# Binding the strand surface of an RND efflux pump domain

The surface this antibody Fv covers is made mostly of β-strands, with loops at its margins and charged side chains scattered among hydrophobic ones. It belongs to an RND efflux pump membrane fusion protein barrel-sandwich domain-containing protein from Bacteroidota. All structures and binding effects here are computed, not measured.

Target: MKELILIVEIIFLETARESFNFPINNSIRLSFWIPNDVISTFSEIQVQNKNIDIGKTEIVKINLVERDFLVNRIKKGVEFRIGIFPKEVALGKVLEVQSN

Starting design: VH: EVQLVQSGAEVKKPGSSVKVSCKASGYTLRFSYSSWVRQAPGQGLEWMGVINLNSGTTNYAQKFQGRVTITADESTSTAYMELSSLRSEDTAVYYCARELLFRVGRFSYWGQGTLVTVSS VL: NFMLTQPHSVSESPGKTVTISCTRSSGNIDNYFVQWYQQRPGSAPTTVIYEDDKRPSGVPDRFSGSIDSSSNSASLTISGLKTEDEADYYCQSSNLSRGIYVFGGGTKLTVL

The two are predicted to dock like this:
Amino acid sequence: MKELILIVEIIFLETARESFNFPINNSIRLSFWIPNDVISTFSEIQVQNKNIDIGKTEIVKINLVERDFLVNRIKKGVEFRIGIFPKEVALGKVLEVQSN
Amino acid sequence: EVQLVQSGAEVKKPGSSVKVSCKASGYTLRFSYSSWVRQAPGQGLEWMGVINLNSGTTNYAQKFQGRVTITADESTSTAYMELSSLRSEDTAVYYCARELLFRVGRFSYWGQGTLVTVSS
Amino acid sequence: NFMLTQPHSVSESPGKTVTISCTRSSGNIDNYFVQWYQQRPGSAPTTVIYEDDKRPSGVPDRFSGSIDSSSNSASLTISGLKTEDEADYYCQSSNLSRGIYVFGGGTKLTVL
């Protein structure tokens, strides 16, 4: 399986308070999915010396496991959800993709 | 309708500093980022730096690192750019630009520009 | 870092179509957004294309943007040229992992 590195804009929703204390200052692992999909993949949200507050936007890196159902679907501009599938705790948009 | 209104033109001596303000008015939109861009007479656009309006995190173009400081005051919807150790080559029009939520990397709104003239 | 290269000038007659290129020096352009700005003499820039091919409200549909992966370039196309289209045009892109934004050198469009 390939790993993608995404540069994304992310915002955590009030529903995230049920699972996390804010601000978030360490990398976290959650499910990643495209809206209306019935399957998700694993992702790691890298918090590089940042404090991420609920309801505030931030640019972060996400390490994404590119499972077969995602091949050729993860590109700049793709909107996605983060959470414990299917319960979302954050919204995001892919801004840039790094090939490594 | 959203407008970005900048402070007025300034004349400065070499070695001094300038601080330009940029206030967003008439807005209900959520801006994520504010950038500063300058244009010397007859020249192209040159990006100087950016601030995350929510976290206060900044990134500066290498050329301006150490001389530029970008700040923001959310309570007044105002961003500021301060450039120190001014030289005649810093004579330019300075623009602020703002980016909407989920449109990072795009300058959705531009201020009217502020002429800064550096002369002895 | 990377550069965006544009032709210095282009000219064309009213009613015709012009295309302005913007070539990215490093990094696959498919992985980064490209914006286009119009600047008339004495005025602030305005956005005519964002996120490669999208038009802000109020921008005529005769302005279009595209990406060519094989040449690692973006293009701004203006059809049905009007005299008011005479301006400088800048492309812009980024490398957000390094926190940088880059403008192209600009293209002067003359409408004869």
């Amino acid at each position: 399986m390939k790993e993608l590195i995404l540069i994304v804009e992310i915002i955590f929703l009030e529903t995230a308070r049920e699972s996390f204390n804010f601000p978030i200052n360490n990398s976290i692992r959650l499910s990643f999915w495209i809206p209306n999909d019935v399957i998700s993949t694993f992702s790691e949200i890298q918090v590089q010396n940042k404090n991420i507050d609920i309801g505030k936007t931030e640019i972060v890196k996400i390490n994404l496991v590119e499972r077969d159902f995602l091949v050729n679907r993860i590109k700049k501009g793709v909107e996605f959800r983060i959470g414990i599938f299917p319960k979302e705790v954050a919204l995001g948009k892919v801004l840039e993709v790094q090939s490594n | 309708e959203v407008q970005l209104v900048q402070s007025g033109a300034e004349v400065k001596k070499p070695g001094s500093s300038v601080k330009v303000s940029c206030k967003a008015s008439g807005y209900t939109l959520r801006f994520s980022y504010s950038s500063w861009v300058r244009q010397a007479p007859g020249q192209g656009l040159e990006w100087m730096g950016v601030i995350n309006l929510n976290s206060g995190t900044t990134n500066y173009a290498q050329k301006f690192q150490g001389r530029v400081t970008i700040t923001a005051d959310e309570s007044t919807s105002t961003a500021y750019m301060e450039l120190s150790s001014l030289r005649s080559e810093d004579t330019a029009v300075y623009y602020c630009a703002r980016e909407l939520l989920f449109r990072v990397g795009r300058f959705s709104y531009w201020g009217q520009g502020t002429l800064v003239t550096v002369s002895s | 870092n990377f550069m965006l290269t544009q032709p210095h000038s282009v000219s064309e007659s009213p009613g015709k179509t012009v295309t302005i290129s913007c070539t990215r020096s490093s990094g696959n352009i498919d992985n980064y957004f490209v914006q286009w700005y119009q600047q008339r003499p004495g005025s602030a820039p305005t956005t005519v294309i964002y996120e490669d091919d999208k038009r802000p409200s109020g921008v005529p549909d005769r302005f279009s943007g595209s990406i060519d992966s094989s040449s690692n370039s973006a293009s701004l196309t203006i059809s049905g040229l009007k005299t008011e289209d005479e301006a400088d045009y800048y492309c812009q892109s980024s490398n957000l992992s390094r926190g940088i934004y880059v403008f192209g050198g600009g293209t002067k469009l003359t409408v004869l």

Binder residues are marked HC (heavy chain) or LC (light chain) and numbered sequentially along each chain; unmarked residues are the target's. Each step modifies the running best, initially the starting design.

## The flanks at E58 and Q98

Step 1 is HC N52F/LC S97T. HC N52 hydrogen-bonds to E58, while LC S97 rests against I7 and hydrogen-bonds to Q98. Predicted binding comes out about equal to the running best, which stays. The phenylalanine lies against E58, and the threonine keeps the Q98 bond but leaves I7, suggesting some tolerance at both sites.

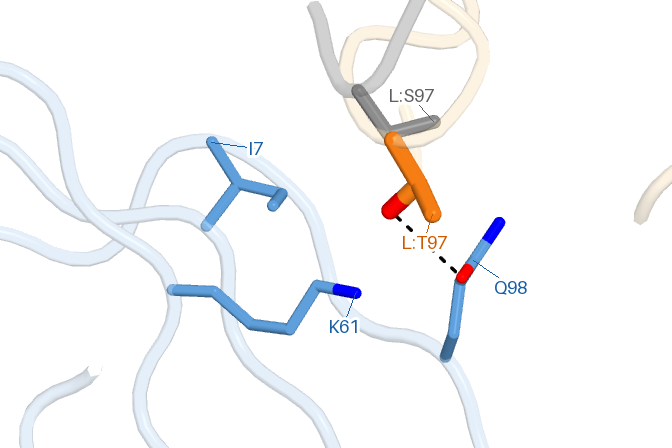
LC S97T near I7, K61 and Q98, with the old side chain gray, the new one orange and target residues blue. Here and below, any dashes link polar atoms that lie close in one sampled model; only those that persist from model to model count as bonds in the text.

## K76, E96 and the patch around I11

Step 2 is LC D52Q/LC N95R. LC D52 forms a salt bridge with K76, and LC N95 grazes E96. According to the model, the pair greatly decreases binding. No reliable pose emerges. Losing the charge opposite K76 is a likely cause, though the arginine may contribute.

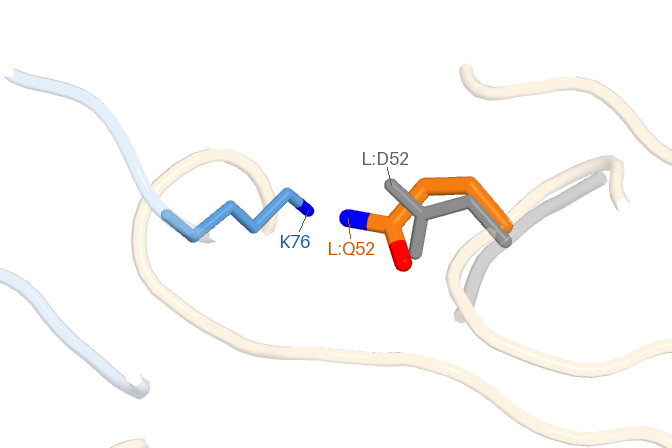
LC D52Q overlaid on the earlier pose, beside K76.

Step 3 is HC F102Q/LC S94R. HC F102 nestles against E9, I11, G92 and K93, its backbone hydrogen-bonding to E9 and K93; LC S94 hydrogen-bonds to E96. This binder is predicted to fall far short of the running best. Its placement is uncertain, but glutamine probably cannot replace the ring's broad surface, and arginine may crowd the serine's site.

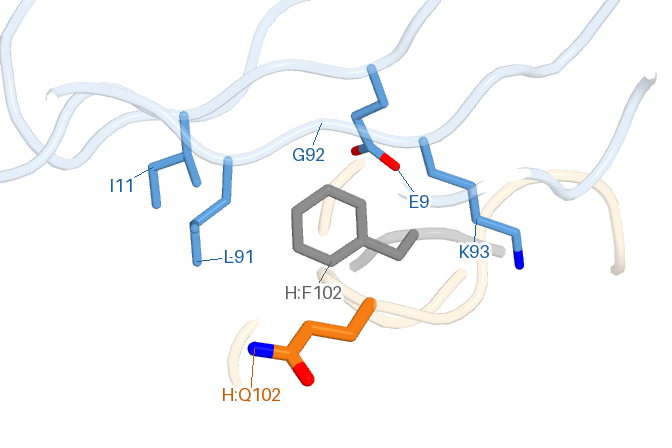
HC F102Q overlaid on the earlier pose, near E9, I11 and K93.

Step 4, HC F102H/LC N31D, changes the same ring along with LC N31, which touches V97 and shares a backbone hydrogen bond with it. With these in place, the modelled binder plausibly binds worse. The aspartate preserves both V97 contacts, whereas the histidine only brushes E9. HC N54 also loses K56, and LC F33 loses G77. The smaller, more polar ring is the likelier culprit.

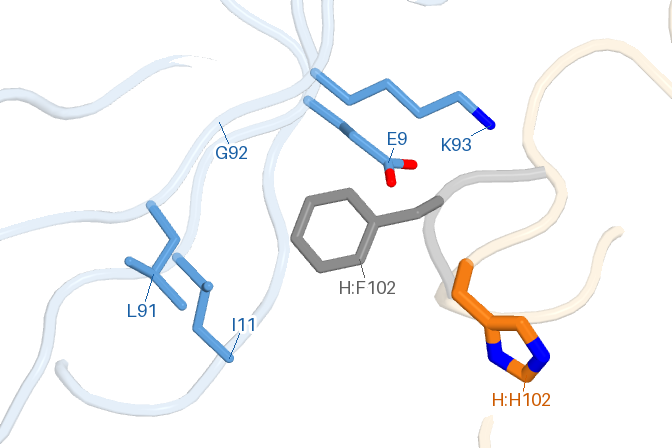
HC F102H near E9, I11, G92 and K93.

## The light chain over K76 and K93 to V97

Step 5, LC F33H, replaces a ring lying across K76, G77 and L95. Computed binding comes out level with the running best, and the change is not kept. Histidine retains only K76, to which the LC D30 backbone now also bonds. Full coverage of this patch seems dispensable.

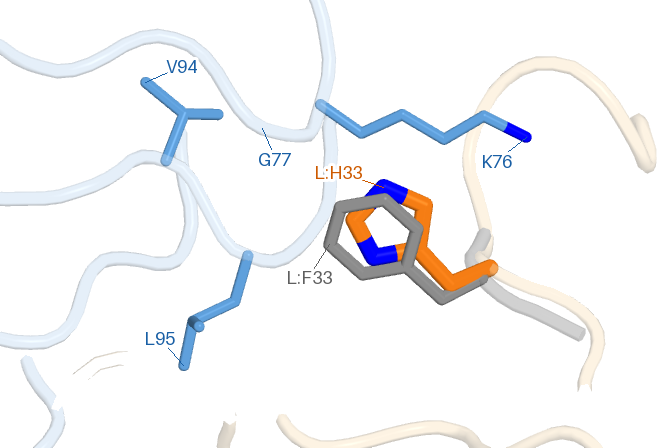
LC F33H beside K76, G77 and L95.

Step 6 is HC V104S/LC Y32S. The valine contacts E9, I59 and L95; the tyrosine leans on E96 and bonds to K76 through its backbone. In the model, the pair decreases binding. The serines hydrogen-bond to E9 and E96 respectively, but LC N31 loses V97, and a backbone bond to K76 passes from LC I29 to LC D30. New polar bonds apparently do not repay the lost packing.

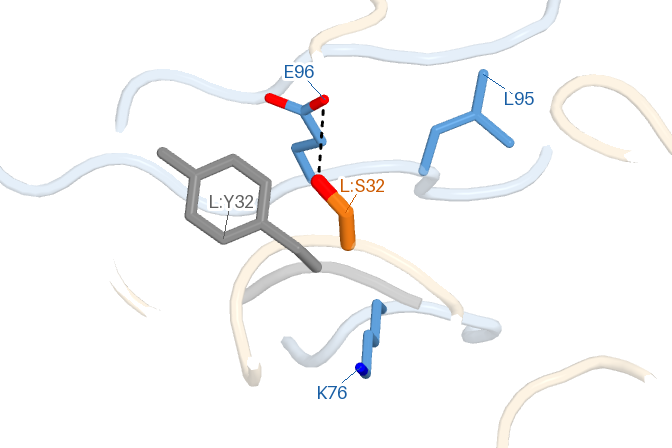
LC Y32S beside K76, L95 and E96.

Step 7 is HC R30K/LC F33R. HC R30 skims I11, and LC F33 covers K76, G77 and L95. This binder is predicted to underperform the running best. The lysine makes no lasting contact, while the new arginine touches K76 and L95 and bonds to the L95 backbone. Since histidine is tolerated here, positive charge beside K76 may be the problem, although neither change is isolated.

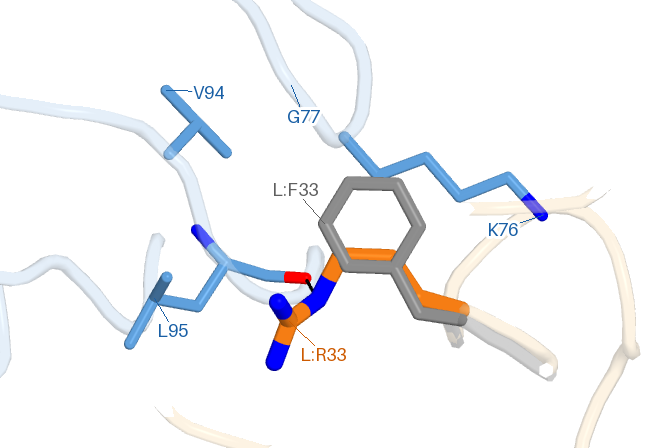
LC F33R near K76, G77 and L95.

Step 8, LC F33H/LC S94N, alters that ring and the serine bonded to E96. Modelled binding is plausibly the same, and neither change is kept. Histidine again holds only K76, and asparagine scarcely reaches E96. New bonds from HC N52 to the T57 backbone and from the LC D30 backbone to K76 may compensate.

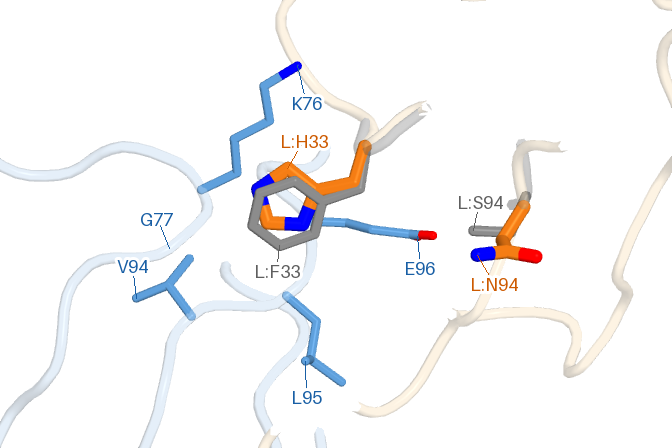
LC F33H/LC S94N with K76, G77, L95 and E96.

Step 9, LC N31Y/LC S94K, replaces partners of V97 and E96 respectively. Predicted binding comes out far weaker than for the running best. There is no dependable pose to inspect. With step 3, this hints that long, positive side chains do not suit LC 94, but the bulky tyrosine could also be responsible.

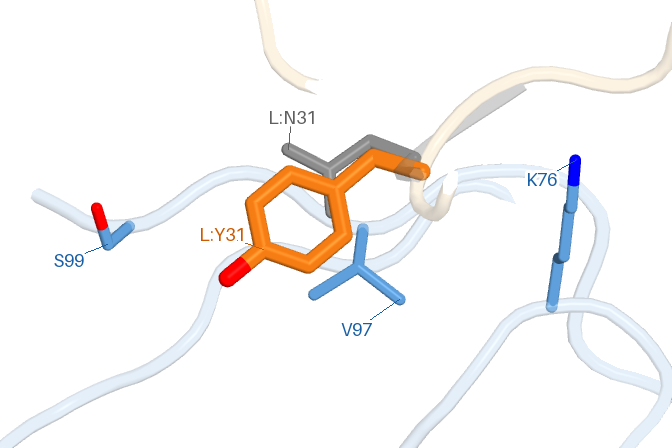
LC N31Y with K76, V97 and S99.

Step 10 is LC F33M/LC E51K. The ring spans K76, G77 and L95, and the glutamate forms a salt bridge with K93. According to the model, binding decreases sharply. Methionine keeps only K76 and the LC D30 backbone gains its K76 bond, as in step 5, while the lysine merely grazes G77. The charge reversal opposite K93 is therefore the stronger suspect.

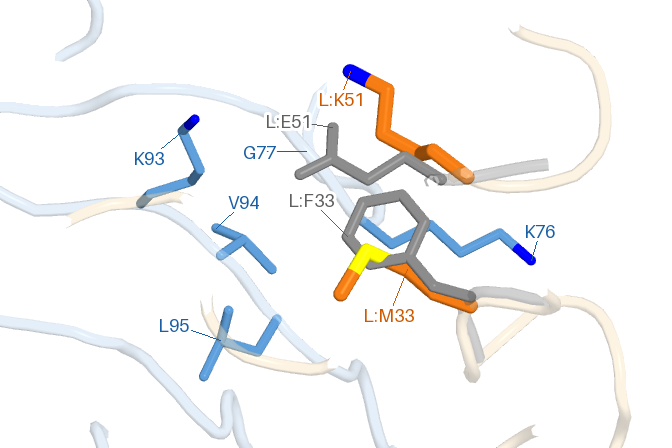
LC F33M/LC E51K with K76, G77, K93 and L95.

Step 11, LC D52Y, changes only the aspartate paired with K76. This binder is expected to trail the running best by a wide margin. It cannot be placed reliably. As the smaller glutamine also accompanies a large loss in step 2, the missing negative charge is a simpler explanation than bulk.

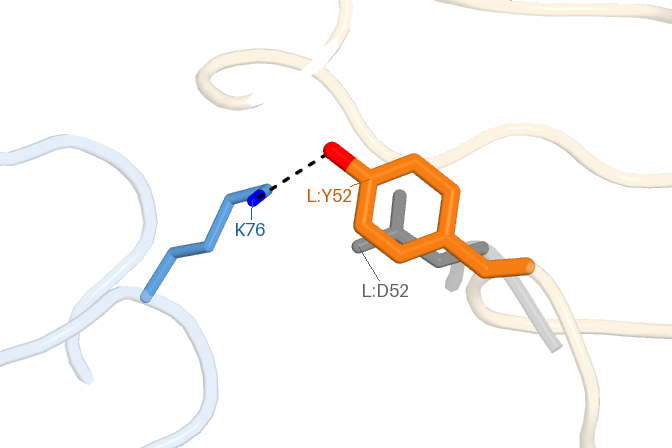
LC D52Y beside K76.

## The strand from I7 to I11 and its neighbours

Step 12, LC S97G, removes the side chain that meets I7 and bonds to Q98. The modelled binder plausibly binds the same, so the running best stands. Glycine makes only glancing contact with I7, K61, E96 and Q98, suggesting that the Q98 bond matters little.

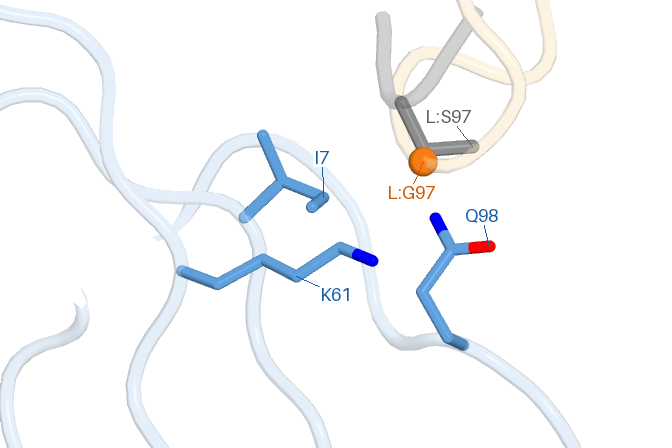
LC S97G near I7, K61 and Q98.

Step 13 is HC F102E/LC N95R. The ring sits against E9, I11, G92 and K93, and the asparagine brushes E96. Computed binding comes out far weaker, with no trustworthy pose. Glutamate would remove hydrophobic surface and bring like charge near E9, though the arginine, shared with step 2, may also cost.

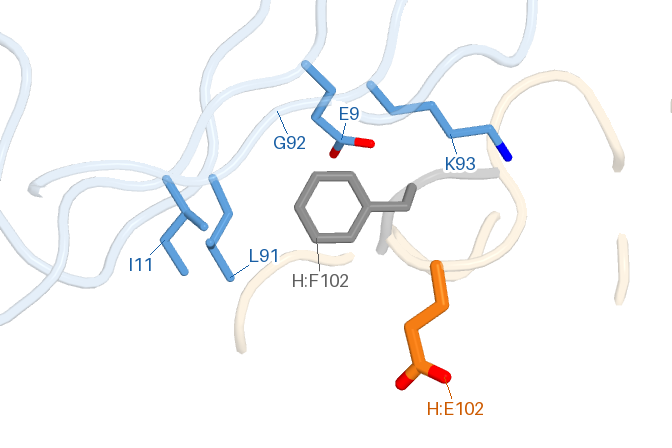
HC F102E overlaid on the earlier pose, near E9, I11 and K93.

Step 14 is LC D30E/LC S97A. The aspartate just reaches K76, and the serine contacts I7 and Q98. In the model, the pair increases binding and is carried forward into a new running best. LC E30 bonds to K76 through its backbone; alanine keeps I7 and gives up Q98. A methyl group may suit I7, but credit cannot be divided, and the same backbone bond appears in earlier steps without a gain.

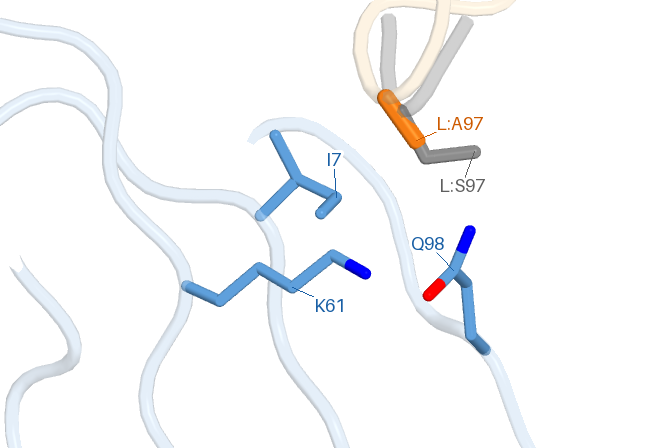
LC S97A near I7, K61 and Q98.

## The heavy-chain loops around E58 and I59

Step 15, HC T58I, changes a residue with no persistent target contact. This binder is predicted to outbind the running best and replaces it. Isoleucine also stays clear of the target, but HC Y33 now hydrogen-bonds to E9, and HC T57 to E58. The effect may be indirect, through the positioning of nearby loops.

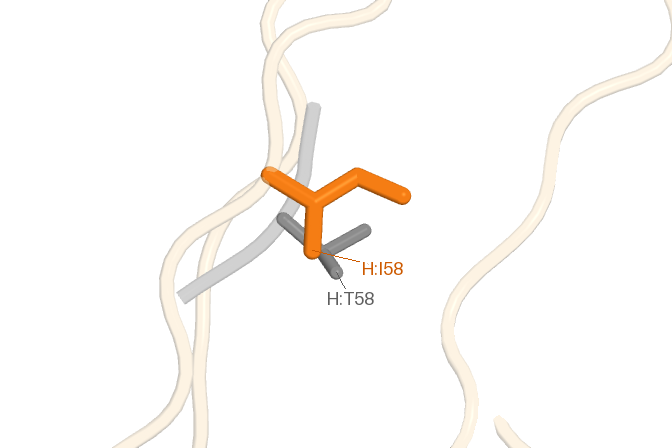
HC T58I, with no target residue close enough to draw.

Step 16 is HC L29F/HC R106Y. The leucine has no stable target contact, and the arginine skims I59. With both changes, the modelled binder plausibly binds better and becomes the running best. Neither new ring engages the target steadily, so the contacts do not explain the gain.

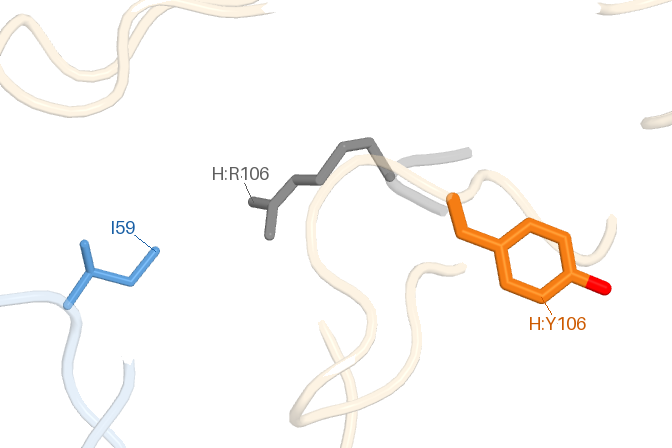
HC R106Y near I59.

## The light-chain loops at K76 and E96

Step 17 is LC E30W/LC L96N. The glutamate's backbone bonds to K76; the leucine lies against L95 and E96, its backbone bonded to E96. Predicted binding comes out far weaker than for the running best. Those contacts persist, asparagine adds an E96 bond, and HC S55 meets E58. However, LC I29 loses its K76 bond, and LC N31 trades its packing and backbone pairing with V97 for a side-chain bond to that backbone. Tryptophan may distort the loop, or asparagine may be too polar beside L95.

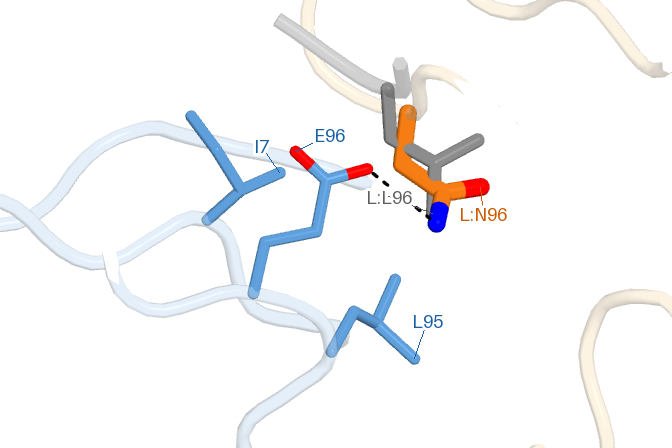
LC L96N near I7, L95 and E96.

Step 18, LC E30L, changes that K76-bonded glutamate alone. According to the model, binding is essentially unaffected, and the running best stays. Leucine keeps the backbone bond, and LC N31 adds one to the V97 backbone. Negative charge at LC 30 thus appears unnecessary.

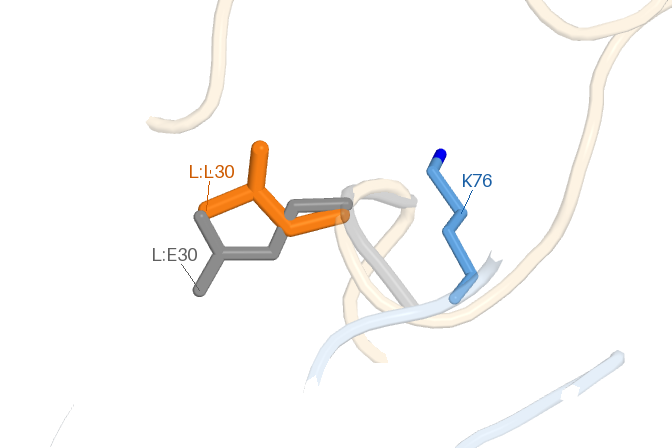
LC E30L beside K76.

## The whole interface

The overall best comes from step 16 and carries HC L29F/HC T58I/HC R106Y/LC D30E/LC S97A. Its interface is modelled with confidence, and it is predicted to bind far better than the start.

Final design: VH: EVQLVQSGAEVKKPGSSVKVSCKASGYTFRFSYSSWVRQAPGQGLEWMGVINLNSGTINYAQKFQGRVTITADESTSTAYMELSSLRSEDTAVYYCARELLFRVGYFSYWGQGTLVTVSS VL: NFMLTQPHSVSESPGKTVTISCTRSSGNIENYFVQWYQQRPGSAPTTVIYEDDKRPSGVPDRFSGSIDSSSNSASLTISGLKTEDEADYYCQSSNLARGIYVFGGGTKLTVL

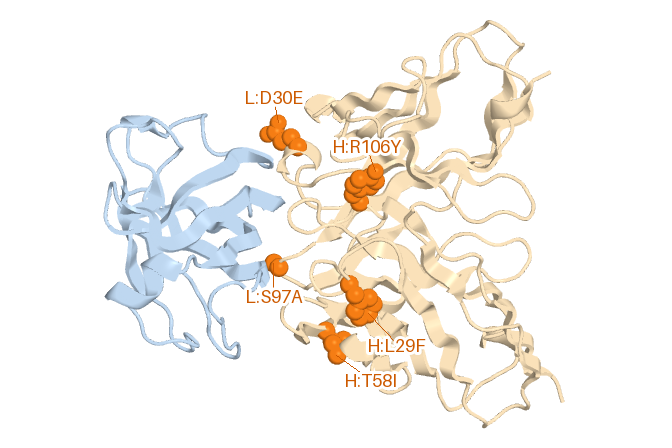
The final complex, with the target pale blue, the binder pale orange and side chains that differ from the start as orange spheres.

The predictions favor acidic side chains at LC 51 and LC 52, facing K93 and K76, and phenylalanine at HC 102, against E9, I11 and K93. They also favor hydrophobic or aromatic packing from HC V104, LC Y32 and LC L96, with the first light-chain loop keeping its backbone bonds to K76 and V97. Of these, only LC D52 is tested alone; the rest are inferred from paired changes.

Away from these anchors, the predictions favor isoleucine at HC 58, aromatic rings at HC 29 and HC 106 together, and LC E30 paired with a small LC A97. They disfavor neutralizing or reversing the salt bridges and trading packing for extra hydrogen bonds. Less certainly, they argue against long, positive side chains at LC 33, LC 94 and LC 95.